# Reading a nanobody's interface with the acetolactate synthase small subunit

The starting design is a 116-residue nanobody modelled against a largely helical face of the acetolactate synthase small subunit from Bacillota, or possibly one domain of it.

Target sequence: MEKGRSLFRELLLVKVACDKTNRAAIREIVDIYRGKIISLSKTCMIVELTGASEKIDGFLDMLSCYDVLEVCRTGVTGISRDANTEVEDEE

Starting design: QVQLQESGGGLVQAGGSLRLSCVASGRSFEGLVHVWFRQAPGKERKFVAAINDERYVYAESVKGRFTISRDNAKNTVHLQMNSLKPEDTAVYYCHSLDLDTDEAYWGKGTQVTVSS

Backbone model:
């Protein structure tokens, strides 16, 4: 498969235990990847992130030093980049 | 076309320091996430440090010893590694990610070897 001819995306939901001592550090990690905090309580945070599997894997690696409670990944979906009928084979 | 080139690796004794650099050509580093990963022989690639326009973060194993920084004018990201330990031995990869397009770029890696 031509890697430059298709886009692959995946949705991640991850639940991470947190408290007042580490919530800010976890938020920094979420923010650097532009993740979305979709739930926040005194004891945990749920983060939504979309992107290629490599981005998702890197994000989860950044969270590995915290207590990750649940991970839900949809698996990848793909769509072809080639939508134009007038695209030349050269730029 | 974007290309990343690492430099600054080598052999150093425990307790020593190295400074890694990653230079980009083909586009500005502004607006990207820059990440250093490392991979020890026979192990999975692990996150070390990341930086974007506003923030930086570190893996717990390197906090207080490593410093990530960047120079947008030179399209360069640095990783200053102090108080090096044998467990820091790995190939260090520069990675850049465009969060809007999910375009990802990888360097070829630079070897860091820390002897006891």
């Amino acid at each position: 498969m031509e890697k430059g001819r298709s886009l692959f995306r995946e949705l991640l939901l991850v639940k991470v235990a947190c408290d007042k001592t580490n919530r800010a550090a976890i938020r920094e990690i979420v923010d650097i990847y532009r993740g979305k905090i979709i739930s926040l309580s005194k004891t945990c945070m749920i983060v939504e992130l979309t992107g290629a599997s490599e981005k998702i894997d890197g994000f989860l690696d950044m969270l590995s030093c915290y207590d990750v409670l649940e991970v839900c990944r949809t698996g990848v979906t793909g769509i072809s980049r080639d939508a134009n009928t007038e695209v030349e084979d050269e730029e | 076309q974007v290309q990343l080139q690492e430099s600054g690796g080598g052999l150093v004794q425990a307790g020593g320091s190295l400074r890694l650099s990653c230079v980009a050509s083909g586009r500005s580093f502004e607006g990207l996430v820059h990440v250093w990963f490392r991979q020890a022989p026979g192990k999975e690639r692990k996150f070390v440090a990341a930086i974007n326009d506003e923030r930086y973060v570190y893996a717990e194993s390197v906090k207080g010893r490593f410093t990530i920084s960047r120079d947008n004018a030179k399209n360069t990201v640095h990783l200053q590694m102090n108080s090096l330990k044998p467990e820091d031995t790995a190939v260090y990869y520069c990675h850049s990610l465009d969060l809007d397009t999910d375009e990802a770029y990888w360097g070829k890696g630079t070897q860091v070897t820390v002897s006891s």

Numbering is sequential along each chain and follows no antibody scheme. In the binder's CDR2, N52 and V57 rest on target I32, V57 also meets target E28, and R55 forms a salt bridge with target D31. In CDR3, L97 and L99 lie against target K55, D100 pairs with target R34, and D102 pairs with target R9 and K55. From the framework, F47 covers target M62 and W106 hydrogen-bonds to target E54.

Every structure and binding effect here is computed, not measured. Each mutant makes one substitution in the binder and is compared with the current lead, the best design so far.

## 1. V33K

Problem: What does V33K, a positive charge in CDR1, do?

Solution: Predicted affinity holds about level, and the starting design remains the current lead. Both side chains only graze target I32, which suggests room to spare. Among other shifts, binder H95 gains packing and a hydrogen bond with target Y33, while binder D100 loses its salt bridge.

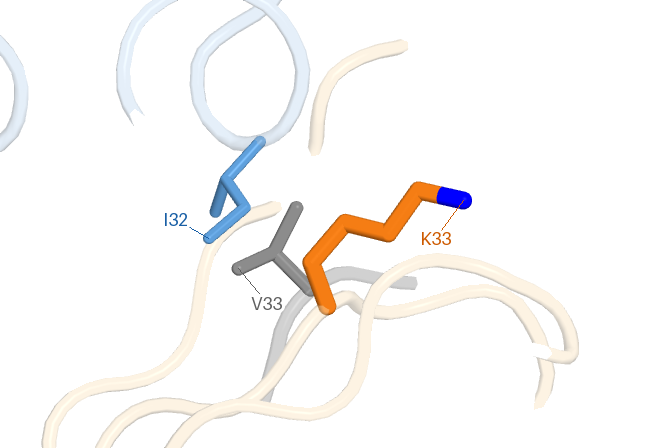
V33K beside target I32, with the old side chain gray, the new one orange and the target blue. Each close-up shows one of several predicted models, with close polar atoms joined by dashes; the text goes by what most predictions agree on, which may be fewer bonds.

## 2. D102E

Problem: How does D102E, a longer acid in CDR3, fare?

Solution: There is little change in predicted affinity, so it is not kept. Like aspartate, glutamate forms salt bridges with target R9 and K55 and a hydrogen bond to the backbone of target A52. The site seems to accommodate either length.

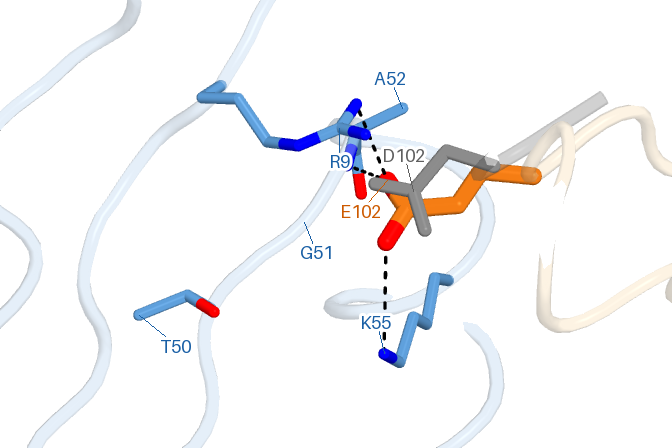
D102E among target R9, G51, A52 and K55.

## 3. L99V

Problem: What follows when L99V shortens a CDR3 side chain?

Solution: Predicted affinity hardly moves, and L99 stays. Valine reaches the same target residues, Y33, R34 and K55, and adds a backbone hydrogen bond to K55. A smaller nonpolar group apparently suffices.

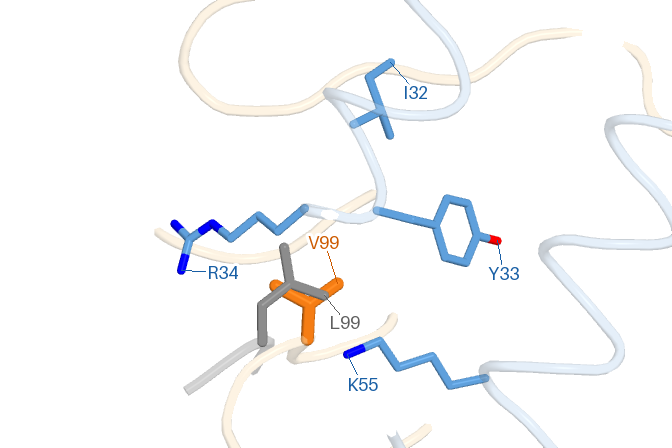
L99V with target I32, Y33, R34 and K55.

## 4. D100E

Problem: Does the extra reach of D100E in CDR3 matter?

Solution: The mutant roughly matches the current lead in predicted affinity and is set aside. Either acid pairs with target R34, so the chemistry is conserved. A new contact between binder A104 and target E54 brings no evident benefit.

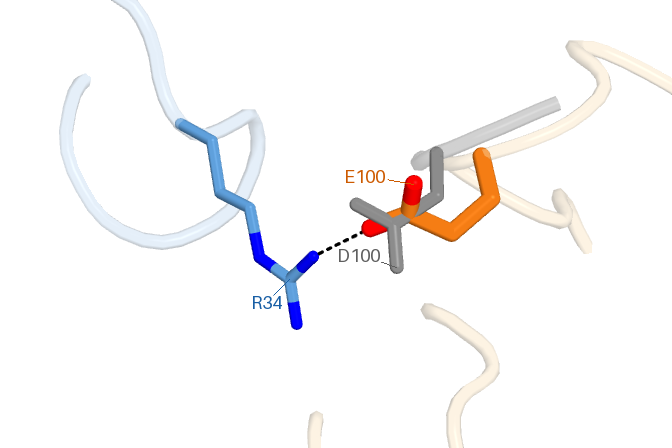
D100E next to target R34.

## 5. L99G

Problem: What happens when L99G removes this CDR3 side chain?

Solution: Predicted affinity falls, and leucine is retained. It lies against target Y33, R34 and K55, whereas the glycine mutant cannot be placed reliably. Since valine is tolerated, the position probably needs some nonpolar bulk, though glycine may also loosen the loop.

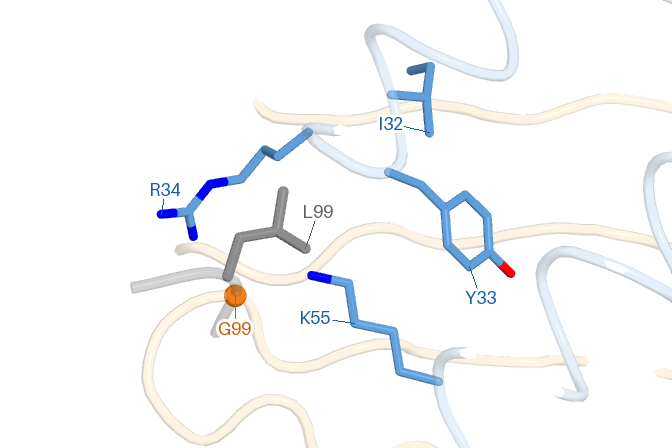
L99G near target I32, Y33, R34 and K55.

## 6. N52S

Problem: How does CDR2 take N52S, a smaller polar residue?

Solution: With predicted affinity about the same, the current lead stands. Serine sits against target I32 as asparagine does, so the amide seems dispensable. Elsewhere, binder V35 gains contact with target M62, and binder R55 with target I32.

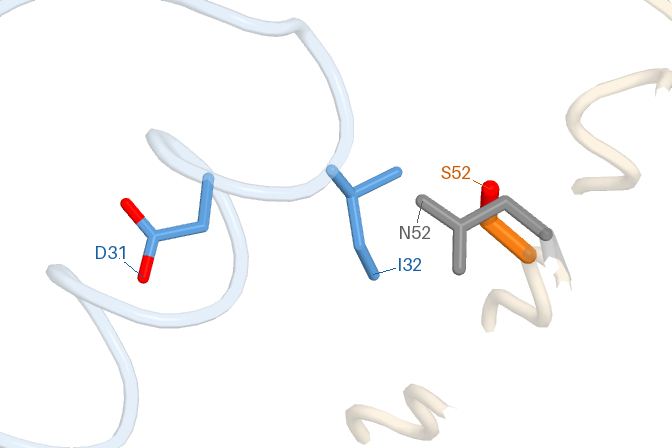
N52S alongside target D31 and I32.

## 7. L97E

Problem: What comes of L97E, which puts an acid in CDR3 near target K55?

Solution: The substitution lowers predicted affinity and is dropped. Leucine packs against that lysine, and the mutant has no dependable pose. Much of a lysine side chain is hydrocarbon, so a nonpolar neighbour may suit it better here than an opposite charge that must shed water.

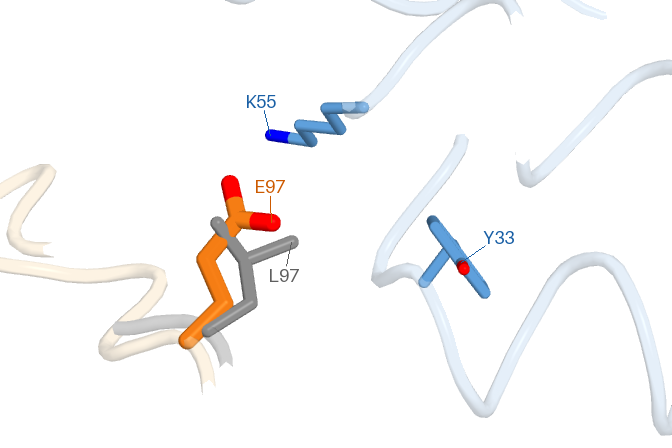
L97E laid onto the earlier design's pose, with target Y33 and K55.

## 8. D102F

Problem: What if D102F exchanges a CDR3 acid for an aromatic ring?

Solution: Predicted affinity rises, and this mutant becomes the current lead. The aspartate's salt bridges and hydrogen bond give way to packing against target R9, G51, A52 and K55. A broad ring plausibly suits this surface better than either acid, since exposed salt bridges compete with water. Binder V33, V35 and F47 also gain contacts with target Y33, M62 and C65, respectively.

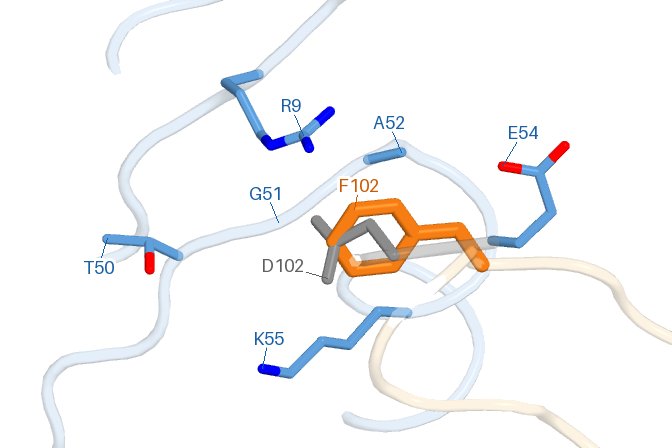
D102F among target R9, G51, A52, E54 and K55.

## 9. F102L

Problem: How does F102L, nonpolar but without a ring, compare?

Solution: A fall in predicted affinity leaves F102 in place. Phenylalanine spans target R9, G51, A52 and K55, while the leucine mutant's placement is uncertain. Hydrophobicity alone seems insufficient, and the ring's size or flat face may be what counts.

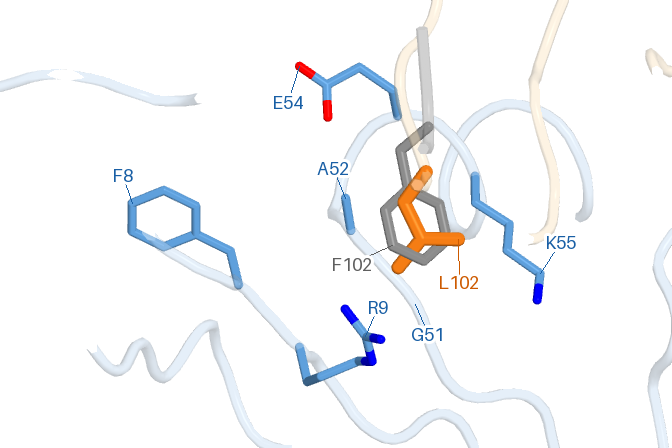
F102L with target F8, R9, G51, A52 and K55.

## 10. V57G

Problem: What is the effect of V57G in CDR2?

Solution: Predicted affinity falls sharply, so valine stays. In the current lead it nestles among A25, E28, I29 and I32 on a target helix. No reliable pose emerges with glycine, which presumably leaves that patch uncovered.

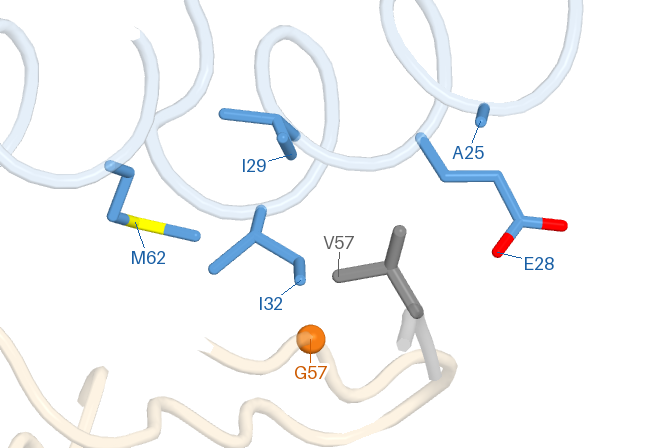
V57G facing target A25, E28, I29 and I32.

## 11. V33I

Problem: Does V33I, one carbon more in CDR1, make a difference?

Solution: Predicted affinity is essentially unchanged, and the substitution is not carried forward. Both residues contact target I32 and Y33. The added carbon appears to fit without reaching anything new.

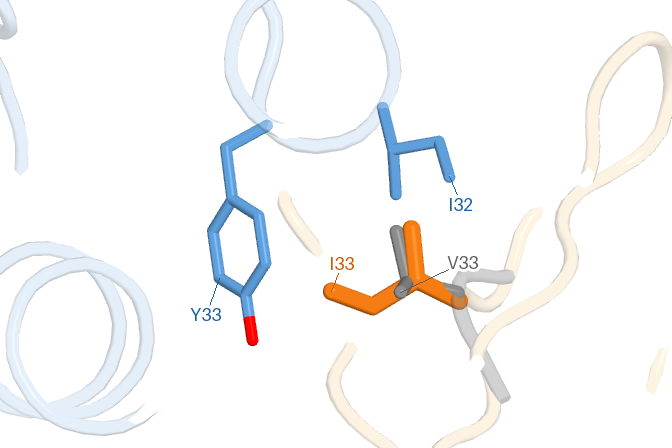
V33I beside target I32 and Y33.

## 12. L97G

Problem: How does the design respond to L97G in CDR3?

Solution: It suffers a large fall in predicted affinity, and L97 remains. In the current lead, leucine contacts target Y33, E54 and K55, but the mutant has no trustworthy placement. Together with L97E, this points to a need for nonpolar packing here.

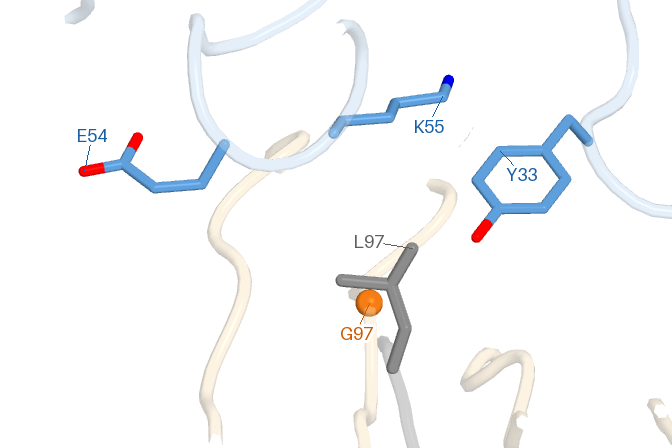
L97G near target Y33, E54 and K55.

## 13. Y56I

Problem: What does Y56I, a branched side chain in place of a CDR2 ring, bring?

Solution: Predicted affinity falls steeply, and tyrosine is kept. The contacts do not explain this, as Y56 only brushes target E28 and I32 and the mutant's pose is unresolved. The ring may help shape CDR2 and position its neighbours R55 and V57.

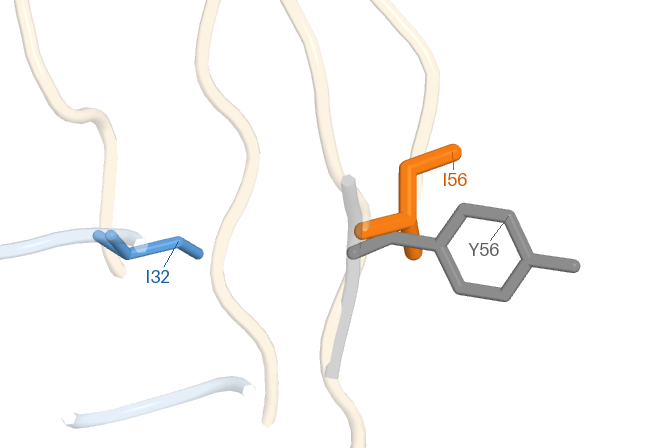
Y56I shown with target I32.

## 14. D100Q

Problem: What happens when D100Q neutralizes a CDR3 charge?

Solution: Predicted affinity stays close to that of the current lead, which keeps D100. The salt bridge to target R34 disappears, and glutamine finds no lasting target contact. That charge pair therefore seems to contribute little.

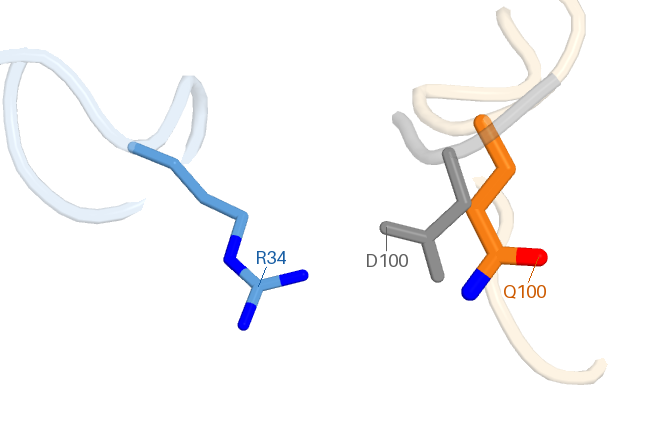
D100Q next to target R34.

## 15. V57K

Problem: How does V57K, a positive charge near target E28, turn out?

Solution: The mutant falls far below the current lead in predicted affinity and is discarded. Valine's target partners include the nonpolar A25, I29 and I32, and the lysine mutant cannot be positioned with confidence. With V57G, this suggests that compact hydrophobic packing matters more here than a possible charge pair.

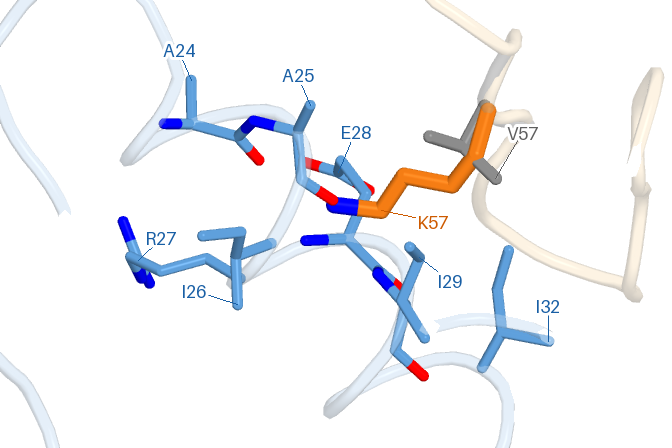
V57K laid onto the earlier design's pose, with target A25, E28, I29 and I32.

## 16. V35Y

Problem: What results from V35Y, a large aromatic residue in CDR1?

Solution: Predicted affinity falls a long way, so V35 stays. Valine already touches target M62, and the mutant yields no credible pose. Tyrosine may be too large for the space, or may bury its hydroxyl without a partner.

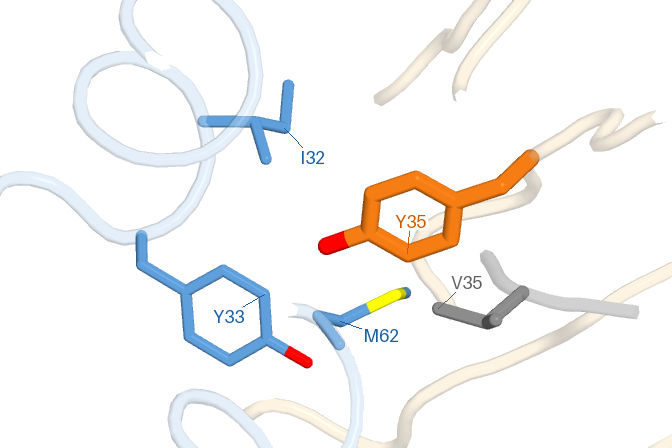
V35Y among target I32, Y33 and M62.

## 17. Y56K

Problem: How does Y56K, a flexible and charged replacement in CDR2, perform?

Solution: The fall in predicted affinity is large, and the current lead is unchanged. Tyrosine's slight contact with target E28 and I32 again offers no explanation, and the mutant lacks a settled pose. Losses with both isoleucine and lysine are consistent with a structural role for tyrosine.

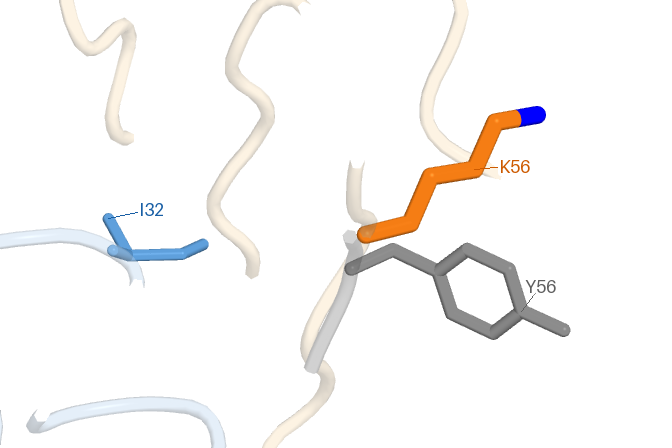
Y56K shown with target I32.

## 18. A50V

Problem: What does A50V, a modest enlargement in CDR2, do?

Solution: Predicted affinity rises sharply, making this mutant the current lead. Alanine scarcely reaches target I32 and M62, whereas valine packs against both, probably filling a hydrophobic gap. Nearby, binder N52 gains contact with target I32 as binder V57 loses it.

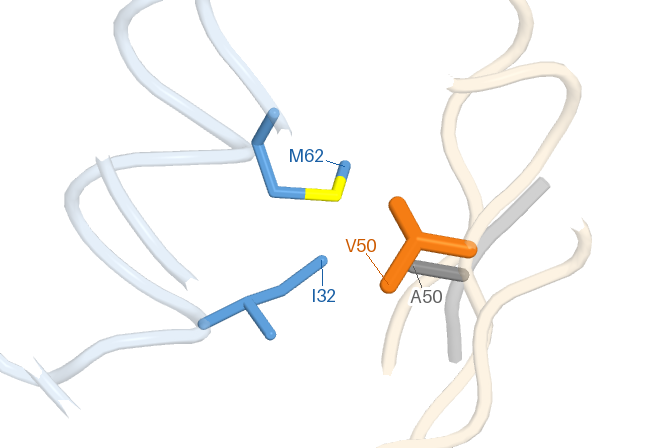
A50V with target I32 and M62.

## What the target wants from a binder

The best design overall is D102F+A50V. Its predicted affinity is far above that of the starting design, and its interface is modelled with moderate confidence.

Final design: QVQLQESGGGLVQAGGSLRLSCVASGRSFEGLVHVWFRQAPGKERKFVAVINDERYVYAESVKGRFTISRDNAKNTVHLQMNSLKPEDTAVYYCHSLDLDTFEAYWGKGTQVTVSS

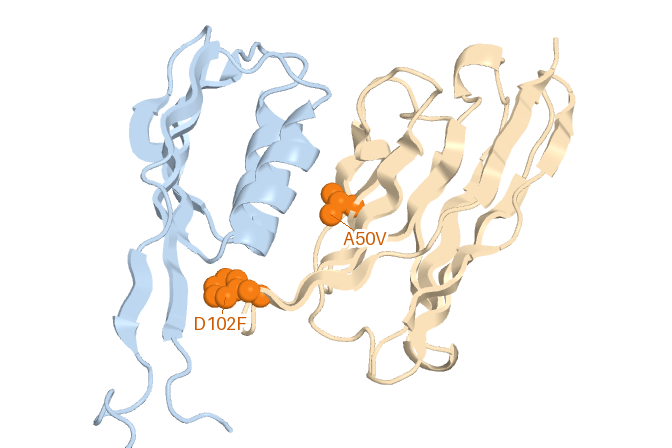
The whole final complex, with the target pale blue, the binder pale orange and the side chains of D102F+A50V as orange spheres.

The predictions favor closely fitted nonpolar side chains over the target's helices. Binder V50 bridges target I32 and M62, V57 covers target A25, E28 and I29, and V35 meets target M62. Valine is the best residue tried at each. Framework F37 and F47 extend the packing around target M62, though their contributions are untested.

Around target K55, the predictions favor leucine at binder position 97, leucine or valine at 99, and phenylalanine at 102, where the ring also covers target R9, G51 and A52. They also favor keeping binder Y56, despite its slight contact.

Binder positions 33, 52 and 100 tolerate the substitutions tried, and the salt bridge to target R34 appears optional. Those from binder R45 to target D61 and from binder R55 to target E28 and D31 remain untested. The predictions argue against glycine at binder positions 57, 97 or 99, lysine at 57, glutamate at 97, tyrosine at 35, and giving up the rings at 56 or 102.